Target, the NUDIX-family 8-oxo-dGTP pyrophosphatase MutT from Armatimonas (possibly one domain of it): MPTFPTRPPNSVQVVLWDGDGRVLLQKREDFRLWSLPGGGIESGETPEDAAVREVREETGLAITVERCVGFYWRPDLPGGGALIQVYLGRVVGKVGESGWESVAVDWFPLDKLPRSVPGWTRTVLTDAVVGGAPVRRIQRLPLWKAWLVRLLYALRSLRNRLMRRG

Starting design, an 80-residue minibinder: GAKLVILILLEKFVLGLIELVFIPIDEELDKEFQKEMDNFKDGLQALLDDDDVTKEEAKEFFNKYFEKFDKLKKKVKEKQ

The two are predicted to dock like this:
């Protein structure tokens, strides 16, 4: 059984409210899933700075970070797992166009989320609504699902190597 | 060659199922997926270990499992 890691988070995500009961989601091209904006923390970057940067890059929105929602350990993702620090943010303006990393960005009522929002994202949203001290959660996949994820990344790595050689 | 066909079909197999990875699935159906996935893994390993495998044999193997997993996917949709 994996234990919660003691290392710092390697990625961030942001819950953004519109003040009218809606959350901002982005549609991932890889999986055709709606997920929270976010991404990897760069060298020398604080998690808060990464959150602001990723939201700007993916959505064109300027935000302030209001609080930490929690830390979410997803050991079944490649690269030794994803330890994600999730923030609650507030939109303060628009500073550019959305990036090329996602297919679409849109606002969804919390009571009418798309069916393609993953269960582990729904848990994060519930935590954000409940509030309180930051949570710490381990979010595992059943073995067959974890294997499919690893296999997808292996095939993509092989394809990338073949394309570079050719 | 047959190995390239296997890689192409394997990618199709994975992409056809990846959307289910993040959807909650009930315990009994999850066990069915695990059982069929274990069988698929064993068969895939045998296919990859066989230096004499033909393209036709590879396609037949994958079509068997495409059918099996399509039936399981339908059960997931029926419960939603």
């Amino acid at each position: 059984m994996p234990t919660f890691p003691t290392r710092p988070p390697n990625s961030v995500q942001v819950v953004l409210w519109d003040g009218d009961g809606r959350v901002l989601l982005q549609k991932r091209e890889d999986f055709r899933l709606w997920s929270l904006p976010g991404g990897g923390i760069e060298s020398g970057e604080t998690p808060e700075d990464a959150a602001v940067r990723e939201v700007r890059e993916e959505t064109g929105l300027a935000i302030t970070v209001e609080r930490c929602v929690g830390f979410y350990w997803r050991p079944d993702l490649p690269g030794g797992g994803a330890l994600i620090q999730v923030y609650l943010g507030r939109v303060v303006g628009k500073v550019g166009e959305s990036g090329w990393e996602s297919v679409a960005v849109d606002w969804f009522p919390l009571d009418k989320l798309p069916r393609s929002v993953p269960g582990w994202t729904r848990t994060v949203l519930t935590d954000a609504v409940v509030g309180g001290a930051p949570v710490r959660r381990i979010q595992r996949l059943p073995l067959w699902k974890a294997w499919l994820v690893r296999l997808l990344y292996a095939l993509r790595s092989l394809r990338n190597r073949l394309m570079r050689r050719g | 060659g047959a190995k390239l066909v296997i890689l192409i079909l394997l990618e199709k197999f994975v992409l056809g199922l990846i959307e289910l990875v993040f959807i909650p699935i009930d315990e009994e159906l999850d066990k069915e997926f695990q059982k069929e996935m274990d069988n698929f893994k064993d068969g895939l390993q045998a296919l990859l270990d066989d230096d004499d495998v033909t393209k036709e044999e590879a396609k037949e193997f994958f079509n068997k499992y495409f059918e099996k997993f399509d039936k399981l996917k339908k059960k997931v949709k029926e419960k939603q």

The site centers on a largely hydrophobic target helix running from Leu143 to Arg159, with Phe31, Leu33 and the stretch around Trp120 beside it. The binder's first helix lies along this surface, while its second meets the target's Trp144 and Trp147. Every structure and binding outcome here is computed, not measured. Each step is built on and compared with the reference, the best design so far.

The first step is L17P+F22W. Binder Leu17 rests against target Leu148, while Phe22 sits among target Phe31, Leu33, Pro118 and Trp120 and shares a backbone hydrogen bond with Gly119. Predicted binding is greatly reduced, and the variant cannot be placed reliably. Proline may break the first helix, or tryptophan may be too large for the pocket.

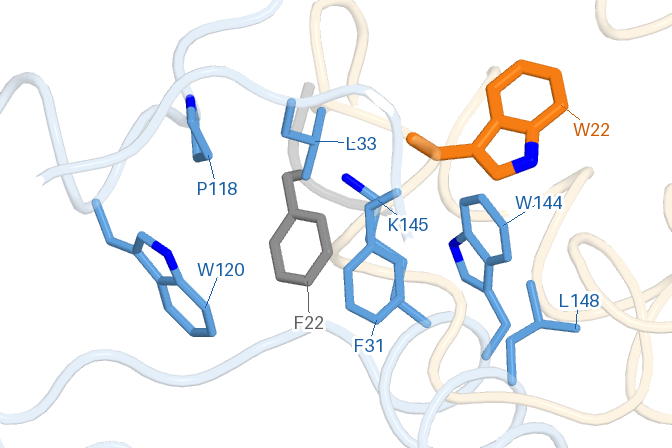
F22W laid onto the reference pose near target Phe31, Leu33, Pro118 and Trp120, with the old side chain gray, the new one orange and target residues blue. Dashes in these pictures mark polar contacts in a single prediction; the text counts only contacts that most of the models share.

Next comes L10F+Q34D+M37F+T54S. Binder Leu10 touches target Leu151 and Leu155, Gln34 hydrogen-bonds to the backbone of Trp144, Met37 lies against Trp144, Trp147 and Leu148, and Thr54 has no regular partner. The combination sharply reduces predicted binding. Phe10 and Asp34 keep the old contacts, but Phe37 misses Leu148, Val21 loses some packing, and Phe22 loses its bond to Gly119. The rigid rings may shift the binder, though no single swap can be blamed.

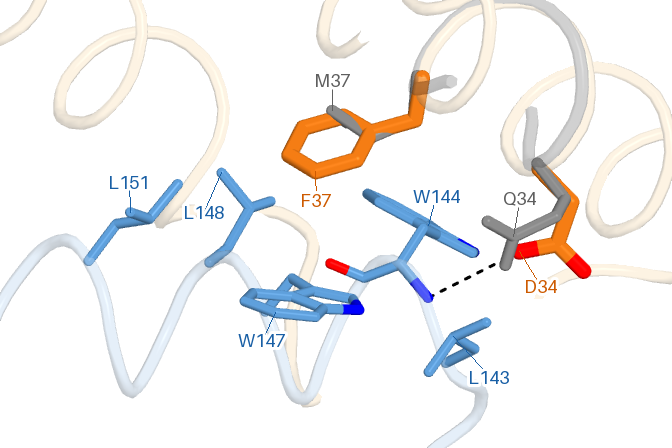
M37F and Q34D beside target Trp144, Trp147 and Leu148.

D30M replaces a second-helix aspartate that touches target Pro142 and hydrogen-bonds to Trp144. Predicted binding is reduced. Methionine lies against Pro142, Trp144 and Lys145 but forms no hydrogen bond, which suggests that the polar link is worth more than the added packing.

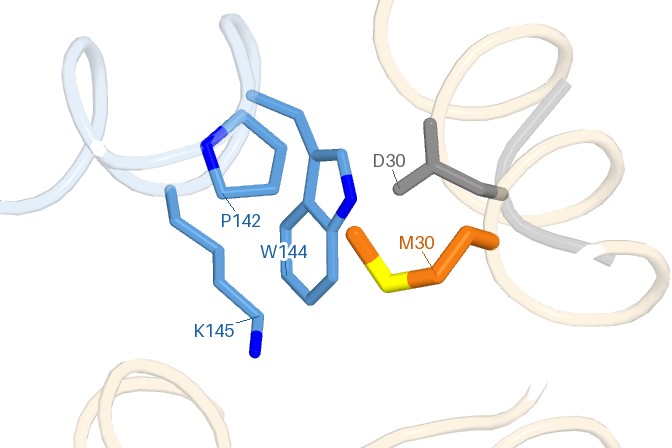
D30M with target Pro142, Trp144 and Lys145.

In L20E+N63D, binder Leu20 is a first-helix residue whose backbone hydrogen-bonds to target Lys145, and Asn63 is in the third helix with no lasting target contact. Predicted binding is improved, so both swaps enter the reference. Glu20 keeps the backbone bond and adds a salt bridge to target Arg115. Binder Glu19 and Ile23 also engage Arg115, and Glu19 bonds to Ser116, although Ile18 and Val21 each give up some packing. Recruiting this target loop is the likely benefit, but Asp63 is not tested separately.

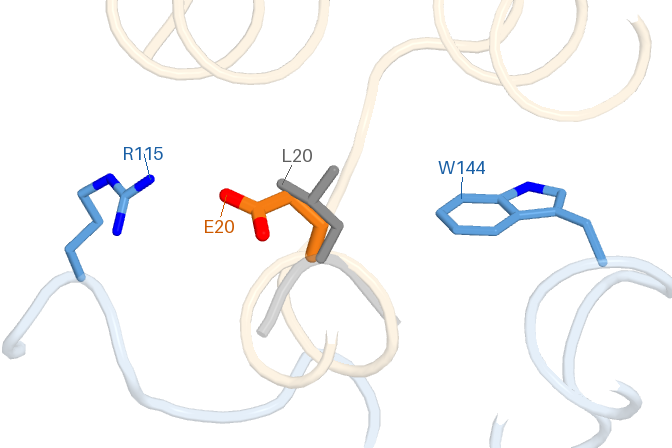
L20E with target Arg115 and Trp144.

L10V+M37W changes the leucine on target Leu151 and Leu155 and the methionine on Trp144, Trp147 and Leu148. The result is a large reduction in predicted binding. Val10 keeps both partners, while Trp37 trades Trp147 for Leu151, and the backbones of binder residues 20 and 23 no longer bond to Lys145. As with Phe37, a bulky ring may fit less well than flexible methionine, although position 10 changes in both cases too.

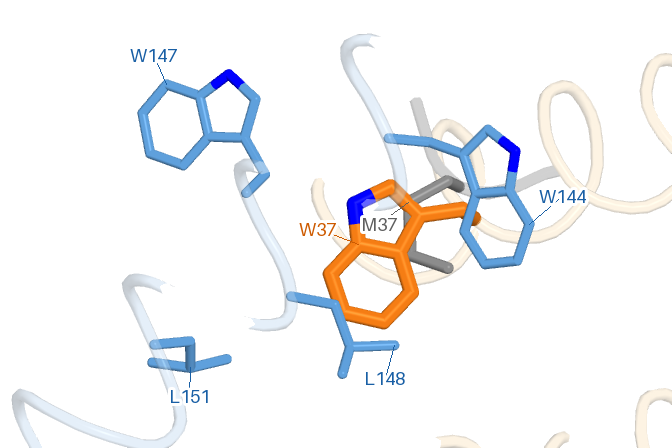
M37W among target Trp144, Trp147, Leu148 and Leu151.

E19V removes the first-helix glutamate that pairs with target Arg115 and hydrogen-bonds to Ser116. This improves predicted binding, and Val19 is carried forward. The valine settles against target Leu33. A hydrophobic contact here appears to be worth more than the two polar ones, perhaps because those must compete with water.

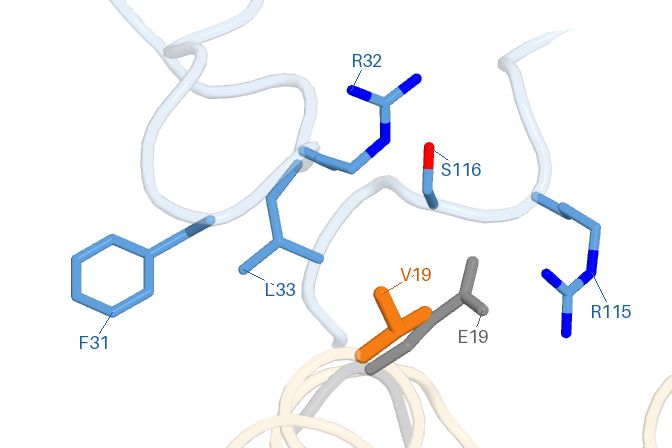
E19V with target Leu33, Arg115 and Ser116.

L10N+F13H+E20K+V21D alters the first helix. Leu10 contacts target Leu151 and Leu155, Phe13 only grazes Leu148, and Val21 lies against Lys145 and Leu148. Glu20 and Val21 both bond to Lys145 through their backbones, though the Glu20 salt bridge is absent from the current reference model. Predicted binding is strongly reduced, with no dependable pose. Polar groups probably spoil the hydrophobic face, and Lys20 may be repelled by target Arg115.

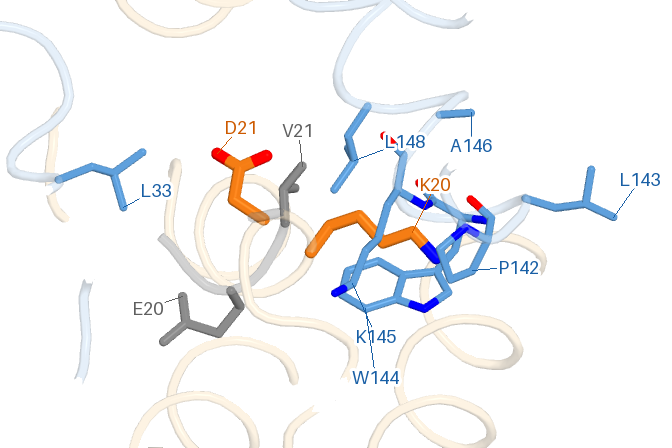
V21D and E20K laid onto the reference pose near target Trp144, Lys145 and Leu148.

E20D shortens the glutamate whose backbone bonds to target Lys145. Despite the conserved charge, predicted binding is greatly reduced. Asp20 forms a salt bridge with Arg115, but the backbone bond disappears, and binder Ile23 and Ile25 lose Ser116 and Trp144 respectively. The shorter side chain may reach the arginine only by displacing the end of the helix and the loop after it.

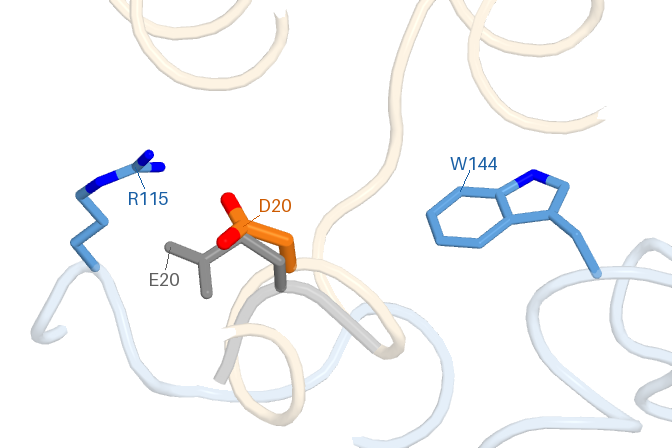
E20D with target Arg115 and Trp144.

The following step is L10F+E11L+F13Q+I25F. In the reference, Leu10 meets target Leu151 and Leu155, Glu11 pairs with Arg159, Phe13 brushes Leu148, and the loop residue Ile25 touches Trp144. A severe reduction in predicted binding follows. No trustworthy pose emerges, so contacts cannot explain it. Phe10 is a suspect, having appeared in an earlier loss, but it is never tested alone.

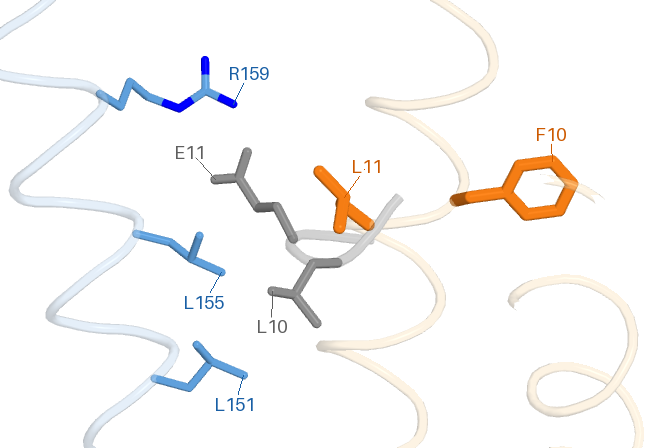
E11L and L10F laid onto the reference pose by target Leu151, Leu155 and Arg159.

E20L puts the starting leucine back in place of the glutamate that bonds to target Lys145 through its backbone. Predicted binding is much reduced. Leu20 keeps that bond and touches Trp144. Binder Ile18 moves from Phe31 toward Leu148 and Leu152, Val19 leaves Leu33, and Phe22 loses its bond to Gly119. With the aspartate result, this suggests that both the charge and the length of glutamate help seat the helix.

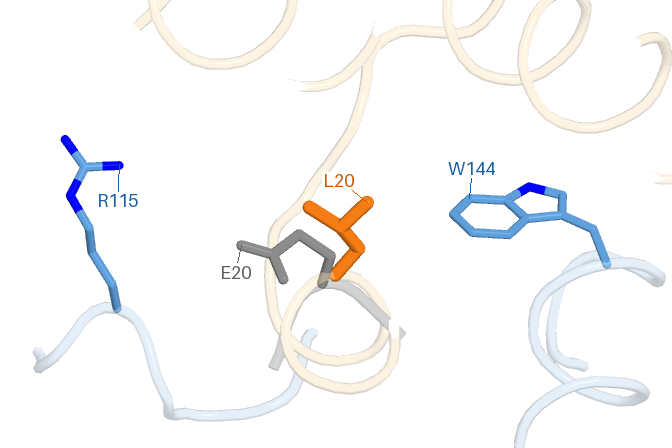
E20L with target Arg115 and Trp144.

V19E+K74E changes the valine on target Leu33 and a third-helix lysine with no steady partner. The pair reduces predicted binding. Glu19 regains Arg115 and Ser116 at the expense of Leu33, while Glu74 stays free. This agrees with the earlier preference for valine, though Glu74 may contribute.

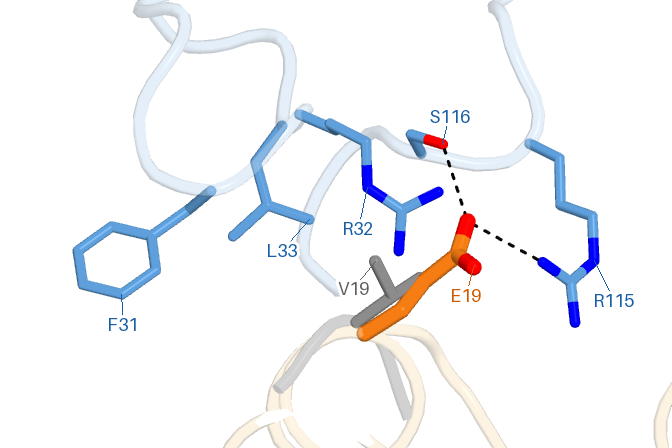
V19E with target Leu33, Arg115 and Ser116.

I25T swaps the loop isoleucine that rests on target Trp144. Predicted binding is essentially unchanged, and the reference keeps Ile25. Threonine instead touches and hydrogen-bonds to Lys145, while binder Ile18 gains Leu152. The exchanged contacts seem to be of similar value.

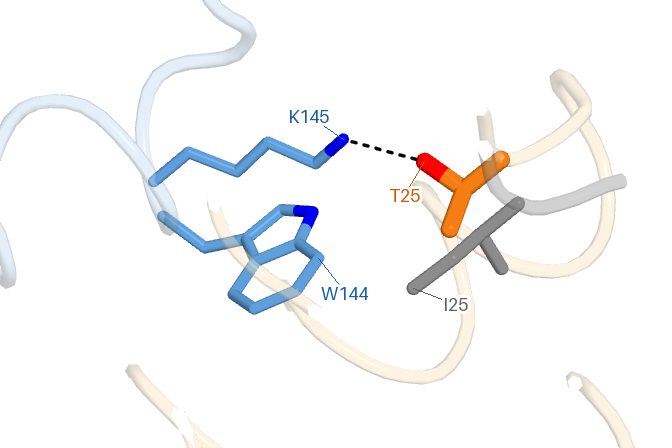
I25T with target Trp144 and Lys145.

In E11L+L15E+V21I+D42K, binder Glu11 pairs with target Arg159, Leu15 hardly reaches Leu152, Val21 meets Lys145 and Leu148, and Asp42 has no regular contact. Predicted binding is improved, and all four swaps join the reference. Leu11 lies against Leu155 and Arg159, while Glu15 touches Leu152 and forms salt bridges with both Arg156 and Arg159. Ile21 keeps the valine's contacts, Lys42 is unengaged, and Ile18 gains Leu33 and Leu152. Moving the acid one helical turn plausibly serves two arginines and frees position 11 for hydrophobic packing, but the credit belongs to the set.

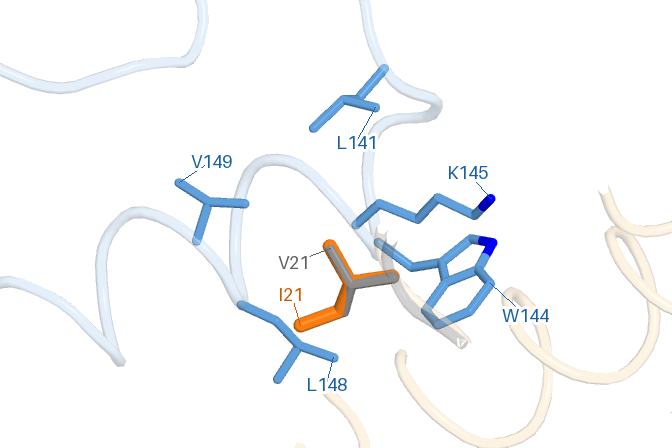
V21I with target Lys145, Leu148 and Val149.

D30Q+F40V changes two second-helix residues, the aspartate hydrogen-bonded to target Trp144 and the phenylalanine against Trp147. Predicted binding is sharply reduced. Gln30 touches Trp144 without the hydrogen bond, as Met30 did, and Val40 no longer holds any target contact. Glu15 adds packing on Arg156, but Ile18 loses Leu33. Weaker grips on both tryptophans probably contribute.

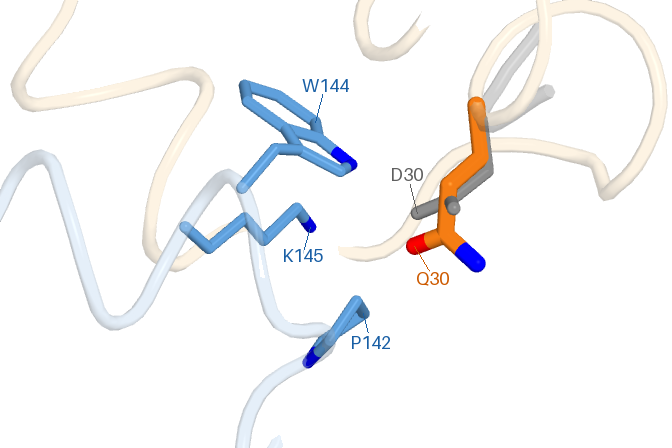
D30Q with target Pro142, Trp144 and Lys145.

L44I replaces a second-helix leucine that only skims target Trp147. It leaves predicted binding about the same, so Leu44 stays. Isoleucine makes no consistent contact, which suggests that this position is peripheral.

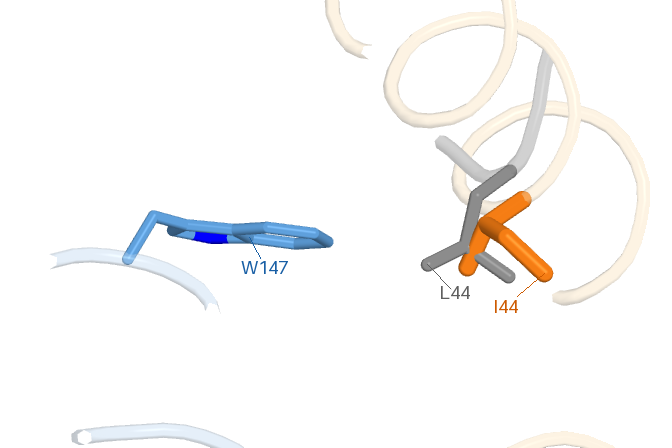
L44I near target Trp147.

The best design is the reference carrying E11L+L15E+E19V+L20E+V21I+D42K+N63D. Its predicted binding is greatly improved over the start, and its interface is modelled with confidence.

Final sequence: GAKLVILILLLKFVEGLIVEIFIPIDEELDKEFQKEMDNFKKGLQALLDDDDVTKEEAKEFFDKYFEKFDKLKKKVKEKQ

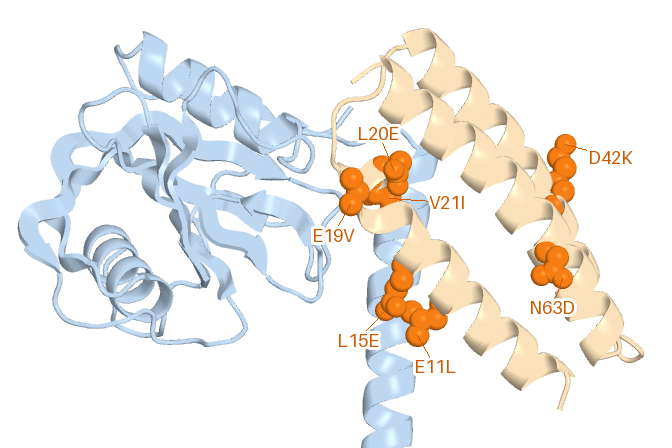
The whole final complex, with the target pale blue, the binder pale orange and side chains that differ from the start as orange spheres.

The predictions favor a first helix with an aliphatic face: binder Leu10, Leu11, Val14, Leu17, Ile18 and Ile21 along target Leu148, Leu151, Leu152 and Leu155. Val19 is preferred over glutamate beside target Leu33, and Phe22 sits among Leu33, Pro118, Trp120 and Val149. Glutamates suit the edges, at binder position 15 for target Arg156 and Arg159 and at position 20 for Arg115. The backbone bonds from binder residues 20, 21 and 23 to Lys145, and from 22 to Gly119, are worth preserving. On the second helix, the models favor Asp30 as a hydrogen-bond partner for target Trp144, with flexible Met37 and aromatic Phe40 against Trp147.

The clearest predicted penalties come from methionine at 30 and aspartate or leucine at 20. Proline in the first helix, polar residues at 10 or 21, other replacements of Leu10 and aromatic rings at 37 also look best avoided, though they appear only in combinations. Positions 25 and 44 tolerate the modest single swaps tried.